Student: The target is a DUF3499 domain-containing protein from Pseudoclavibacter, possibly just one domain of it: MSHRPCSRVACTRKAEYTLTFDYEDKLAVIGPLAIAAEPHSYDLCARHAERSTPPQGWSMMRPVVLGS

The starting design is an 82-residue minibinder: MSKKEAKELYEELLKEIEKASPSIRESMRSLAKSFLEEAQKKGLSESGVKLFFRVLKMYVKSKSDSKRIKNFIRRMERKFFN

Predicted starting complex, target first:
Amino acid sequence: MSHRPCSRVACTRKAEYTLTFDYEDKLAVIGPLAIAAEPHSYDLCARHAERSTPPQGWSMMRPVVLGS
Amino acid sequence: MSKKEAKELYEELLKEIEKASPSIRESMRSLAKSFLEEAQKKGLSESGVKLFFRVLKMYVKSKSDSKRIKNFIRRMERKFFN
Repeated sequence: MSHRPCSRVACTRKAEYTLTFDYEDKLAVIGPLAIAAEPHSYDLCARHAERSTPPQGWSMMRPVVLGS
Repeated sequence: MSKKEAKELYEELLKEIEKASPSIRESMRSLAKSFLEEAQKKGLSESGVKLFFRVLKMYVKSKSDSKRIKNFIRRMERKFFN
């Protein structure tokens, strides 16, 4: 079946989340792995999703399940 | 979107989440809370709200949950953006 790897360089883990950016609002959102391709999106494993931080001046939405 | 409108959307969304499959409720509640927090902090344009809606649709897997969330989104877009 389809296998979507984490987008981080050198990472071979299976992607579990999709990080999507909206440059107009400077907003980053982490959500479940997207079924279809989304613009300005990146697939991440759980480890890299937990470690993601937005660029300075950006907001980030993430489900609490990702963090602690 | 105004802070009042964001709170209104959040409250309506919570009602829809309670109807969703149990497996996705906690994640959707968490995302909804994150949306409200960001909208209260610095506000969100229509673009930011639409991104939030796209992510909401990603949580749903079943046909009935997908239809319910799509109808909710259409209602909110009509109410706040048209």

How does it sit on the target?

Tutor: Every structure and outcome here is a model's prediction, plausible but unmeasured. The binder's second helix lies against target Ser59, Met61, Pro63 and Val64. The following loop and the start of the third helix hydrogen-bond to target Asp22 and Asp25. The third helix then crosses target strand residues Thr20, Val29 and Pro32, reaching Ala34 and Glu38 in a target loop. Each mutant is made from, and compared with, the best design so far, the baseline.

Student: Binder Val55, in the third helix, rests on target Val29. Does valine 55 to tyrosine reduce the predicted hold?

Tutor: Yes, the modelled hold is reduced, and the baseline stays. No reliable pose emerges, so the new contacts are unknown. The ring may be too large for valine's space.

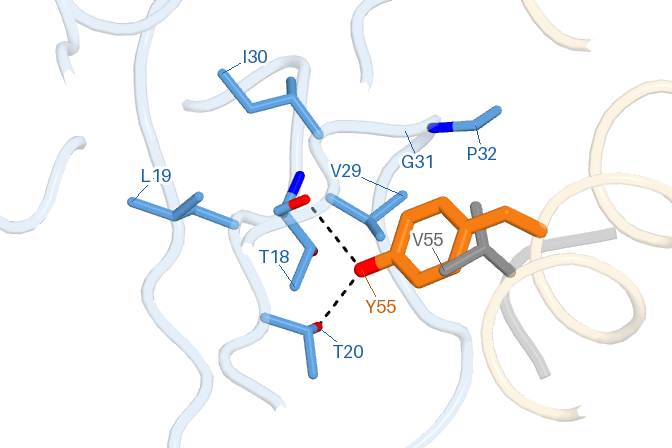
Valine 55 to tyrosine, with the old side chain gray, the new one orange, and target residues including Thr20, Val29 and Pro32 blue. Each close-up shows one of several predicted models, with close polar atoms joined by dashes; only those that persist from model to model count as bonds in the text.

Student: Binder Ile73, in the fourth helix, has no consistent target contact. Say what isoleucine 73 to valine does to the interaction.

Tutor: Nothing notable; the predicted interaction holds, and isoleucine stays. Valine makes no lasting contact either, which probably explains the indifference, although binder Ser47 loses touch with target Glu24.

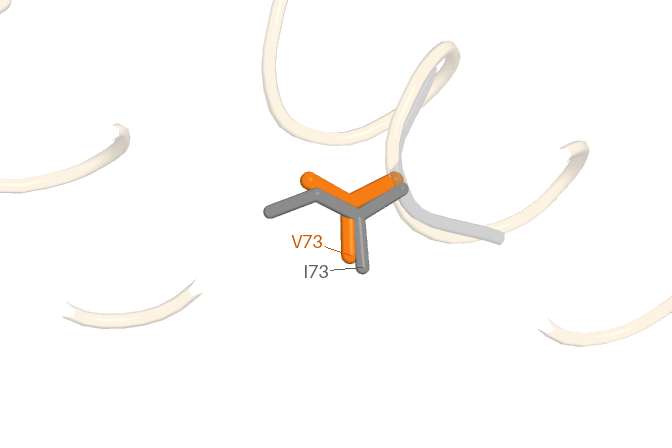
Isoleucine 73 to valine, with no target residue near enough to draw.

Student: Binder Leu51, in the third helix, touches target Thr20, Asp22 and Val29. Does leucine 51 to threonine improve predicted affinity?

Tutor: No, computed affinity is about steady, so leucine remains. Threonine hydrogen-bonds to target Asp22 and touches Leu27. Meanwhile binder Ser47 loses target Asp22 and Glu24, and binder Phe35 loses target Met61. Gains and losses may cancel.

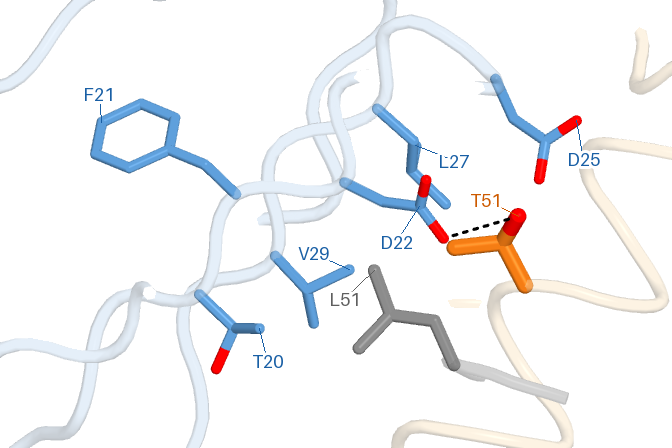
Leucine 51 to threonine, beside target Thr20, Asp22, Leu27 and Val29.

Student: Binder Tyr59, further along that helix, lies against target Pro32 and Pro63. What would you expect tyrosine 59 to tryptophan to do to binding strength?

Tutor: Probably nothing, by this prediction, and the baseline stands. Tryptophan keeps both prolines and adds target Tyr17 and Gly31. Aromatic rings sit well against proline, and the smaller ring may already supply the useful contact.

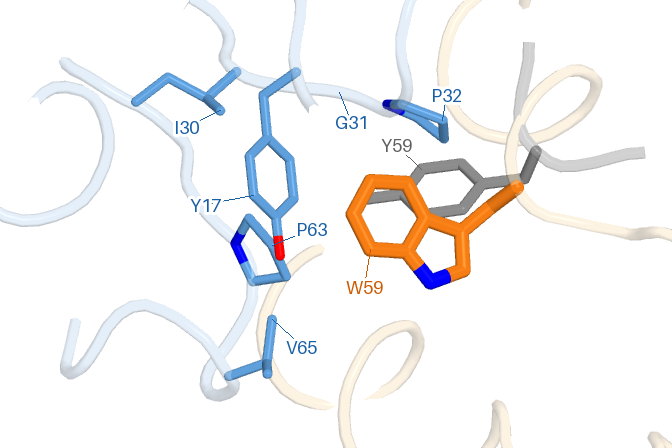
Tyrosine 59 to tryptophan, with target Tyr17, Gly31, Pro32 and Pro63.

Student: Binder Phe35, in the second helix, meets target Met61. Does phenylalanine 35 to valine confer improved recognition?

Tutor: No, predicted recognition worsens, so phenylalanine stays. The mutant cannot be placed with confidence. Methionine associates favorably with aromatic rings, and valine may be too short to fill that role.

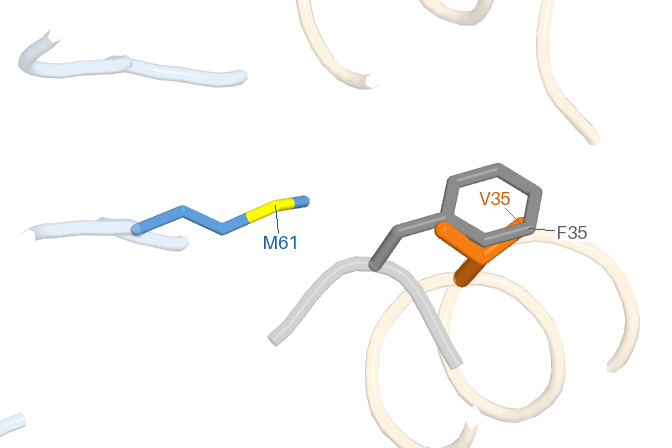
Phenylalanine 35 to valine, beside target Met61.

Student: Neighboring binder Ser34 also touches target Met61. Sort serine 34 to asparagine: predicted stronger binder, weaker binder, or no change.

Tutor: No real change is predicted, and serine remains. Asparagine keeps that contact and hydrogen-bonds to the backbone of target Arg62. The binder's loop gains contacts while its helices lose some, perhaps an even trade.

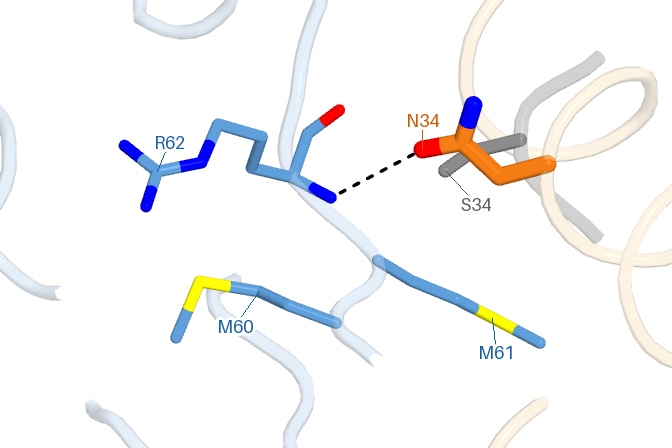
Serine 34 to asparagine, with target Met60, Met61 and Arg62.

Student: Back at binder Phe35, against target Met61, does phenylalanine 35 to isoleucine reduce the modelled hold?

Tutor: Yes, the predicted hold is reduced, and the baseline is unchanged. Again there is no trustworthy pose to inspect. Being hydrophobic seems insufficient here; a branched side chain may be a poor substitute for a flat ring.

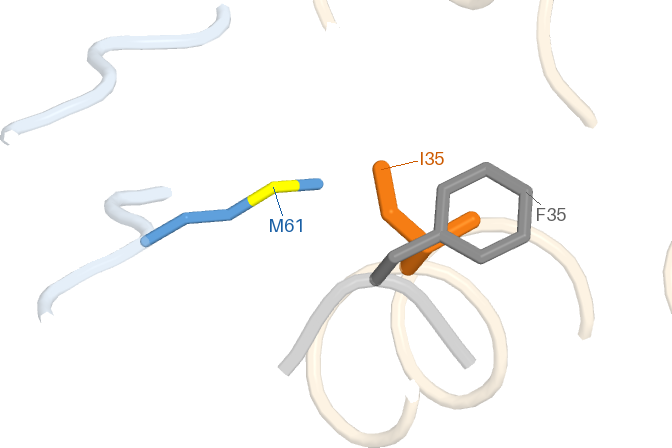
Phenylalanine 35 to isoleucine, next to target Met61.

Student: Binder Met58, in the third helix, contacts target Pro32, Ala34 and Glu38. Say what methionine 58 to arginine does to the interaction.

Tutor: It greatly tightens the predicted interaction, and this mutant becomes the baseline. Arginine still lies along target Pro32 and Ala34, adding a hydrogen bond to the Pro32 backbone and a salt bridge with target Glu38. Its long stem probably stands in for methionine while its positive tip suits the acidic site. Elsewhere, binder Leu44 meets target Asp25 and binder Ser45 hydrogen-bonds to target Glu24, while binder Leu51 leaves target Asp22.

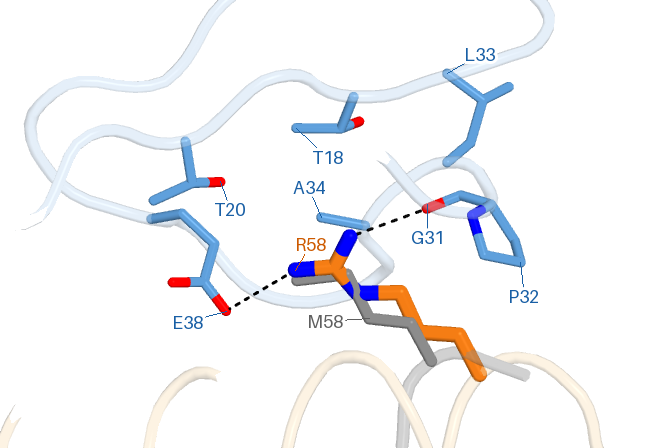
Methionine 58 to arginine, with target Pro32, Ala34 and Glu38.

Student: In this baseline, binder Tyr59 touches only target Pro32. Does tyrosine 59 to phenylalanine improve predicted affinity?

Tutor: Yes, computed affinity improves, and the replacement joins Arg58 in the baseline. Phenylalanine reaches both target Pro32 and Pro63. Without the hydroxyl, the ring may settle more comfortably against these nonpolar residues.

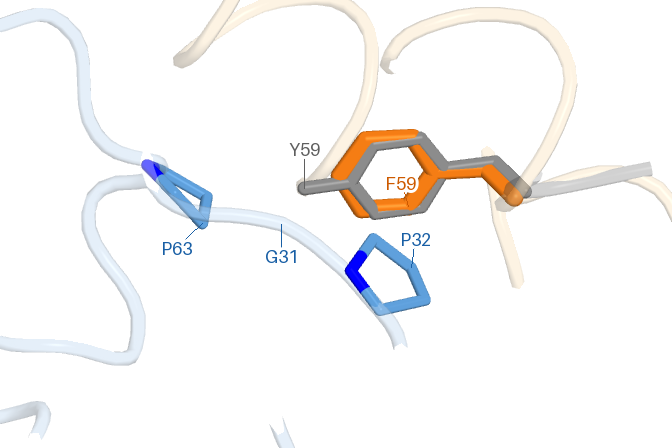
Tyrosine 59 to phenylalanine, beside target Gly31, Pro32 and Pro63.

Student: Binder Leu31, in the second helix, leans on target Met61 and Arg62. What would you expect from leucine 31 to phenylalanine?

Tutor: Probably nothing; predicted binding is similar, and leucine stays. The ring keeps those partners and adds target Val29 and Pro63, while binder Arg54 loses its packing against target Glu38. Touching more residues need not mean fitting better.

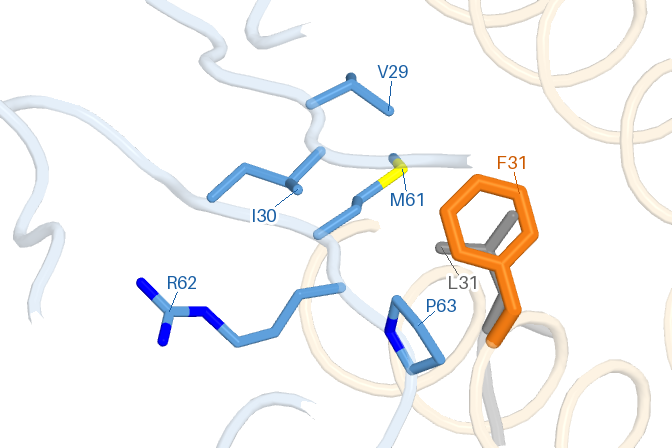
Leucine 31 to phenylalanine, with target Val29, Met61, Arg62 and Pro63.

Student: Binder Arg58 engages target Pro32, Ala34 and Glu38. Does arginine 58 to alanine confer improved recognition?

Tutor: No, predicted recognition worsens sharply, so arginine is kept. Alanine touches only target Pro32, and binder Arg54 no longer nestles against target Glu38. Losing Arg58's salt bridge, hydrogen bond and reach is the likely cause.

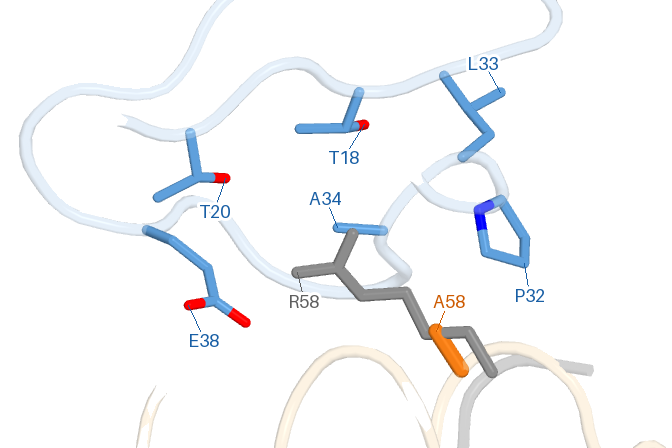
Arginine 58 to alanine, near target Pro32, Ala34 and Glu38.

Student: Binder Phe35 still rests against target Met61. Sort phenylalanine 35 to tryptophan: predicted stronger, weaker, or no change.

Tutor: A far weaker binder is predicted, and phenylalanine stays. Tryptophan touches target Met61, but binder Phe52 loses its own contact with that residue, so the larger ring may disturb the surrounding packing. With valine and isoleucine also faring worse, this position appears to need phenylalanine's particular shape.

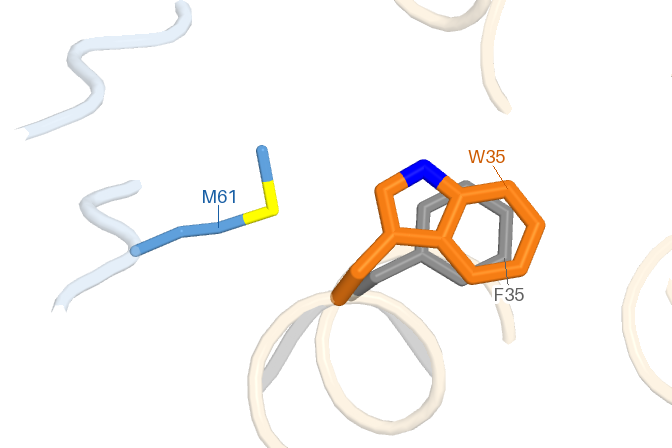
Phenylalanine 35 to tryptophan, with target Met61.

Student: Returning to binder Arg58 and its target partners Pro32, Ala34 and Glu38, does arginine 58 to valine reduce the predicted hold?

Tutor: Yes, the modelled hold is greatly reduced, and the baseline stands. Valine touches target Pro32, Ala34 and Ile35 but forms neither the salt bridge nor the hydrogen bond. Methionine, alanine and valine all trail arginine, suggesting that nonpolar contact cannot replace those bonds.

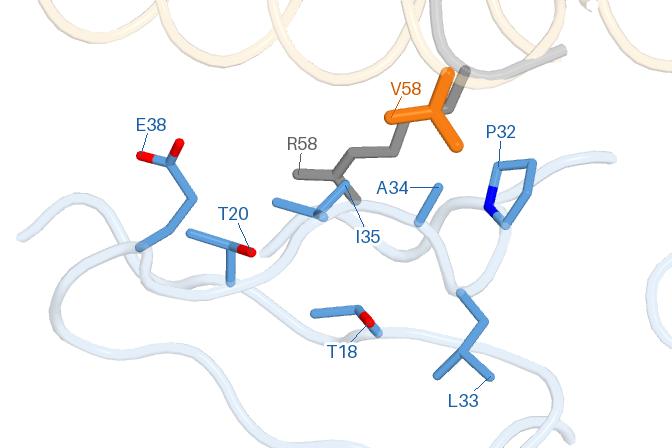
Arginine 58 to valine, with target Pro32, Ala34, Ile35 and Glu38.

Student: Binder Ser30, in the second helix, touches target Pro63 and Val64 and hydrogen-bonds to the Val64 backbone. Say what serine 30 to leucine does to the interaction.

Tutor: It loosens the predicted interaction, so serine remains. Leucine keeps both neighbors and adds target Val65, but loses the hydrogen bond. A small polar partner apparently suits this stretch of backbone better than extra bulk.

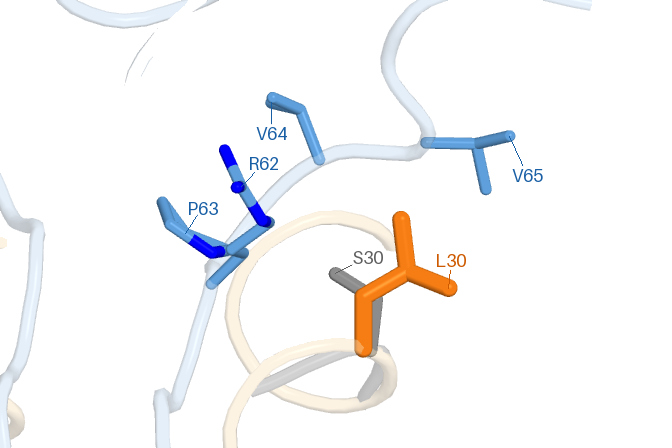
Serine 30 to leucine, beside target Pro63, Val64 and Val65.

Student: Binder Leu44, in the loop, lies against target Asp25. Does leucine 44 to alanine improve predicted affinity?

Tutor: No, computed affinity drops steeply, and leucine stays. Alanine only grazes target Asp25, binder Ser45 loses its hydrogen bond to target Glu24, and both flanking helices lose some packing against the target. Leucine may brace the loop and so position its neighbors.

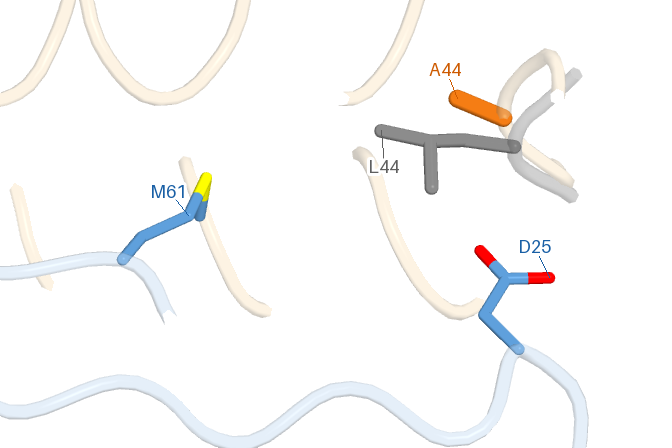
Leucine 44 to alanine, with target Asp25 and Met61.

Student: The binder's own Glu38, in the second helix, touches target Ser59 and Met61 and hydrogen-bonds to that serine. What would you expect glutamate 38 to valine to do to binding strength?

Tutor: Probably strengthen it, according to the prediction, and the replacement enters the baseline. Valine touches both residues without the hydrogen bond. The contacts alone do not explain the gain, though a compact nonpolar group may suit the methionine better than a charge does.

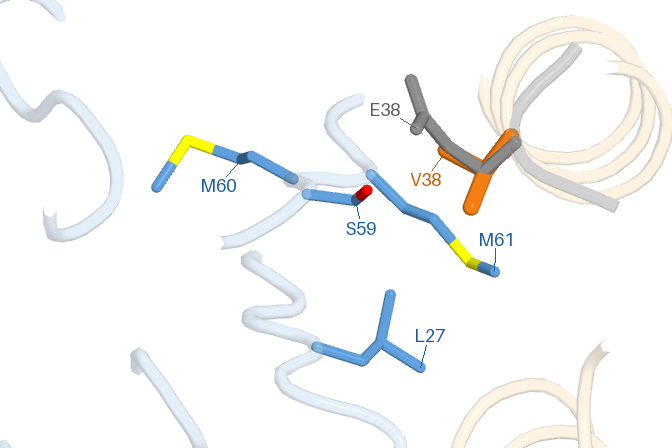
Glutamate 38 to valine, near target Leu27, Ser59 and Met61.

Student: Which design ranks best overall?

Tutor: The one combining methionine 58 to arginine, tyrosine 59 to phenylalanine and glutamate 38 to valine. Its interface is confidently modelled, and it is predicted to bind far better than the start: MSKKEAKELYEELLKEIEKASPSIRESMRSLAKSFLEVAQKKGLSESGVKLFFRVLKRFVKSKSDSKRIKNFIRRMERKFFN

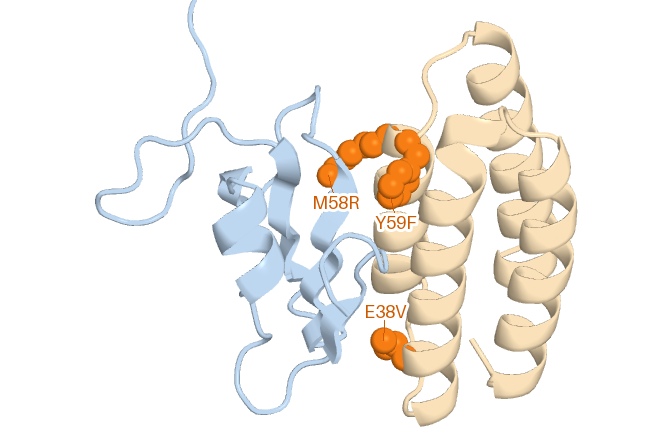
The whole final complex, with the target pale blue, the binder pale orange, and side chains that differ from the start as orange spheres.

Student: What does this target want from a binder?

Tutor: The predictions favor arginine at binder position 58, reaching target Glu38 and the Pro32 backbone, with phenylalanine at 59 against target Pro32 and Pro63. Around target Met61 they favor well-fitted nonpolar side chains, namely binder Phe35 and Val38. They also favor keeping binder Leu44 beside the target's acidic loop, a compact Val55 on the binder over target Val29, and binder Ser30 for its bond to the target backbone.

They disfavor nonpolar replacements at binder position 58, valine, isoleucine or tryptophan at 35, alanine at 44, tyrosine at 55 and leucine at 30. Larger side chains at 31 and 59 add contacts without predicted benefit, so matching shape and chemistry appears to matter more than adding bulk.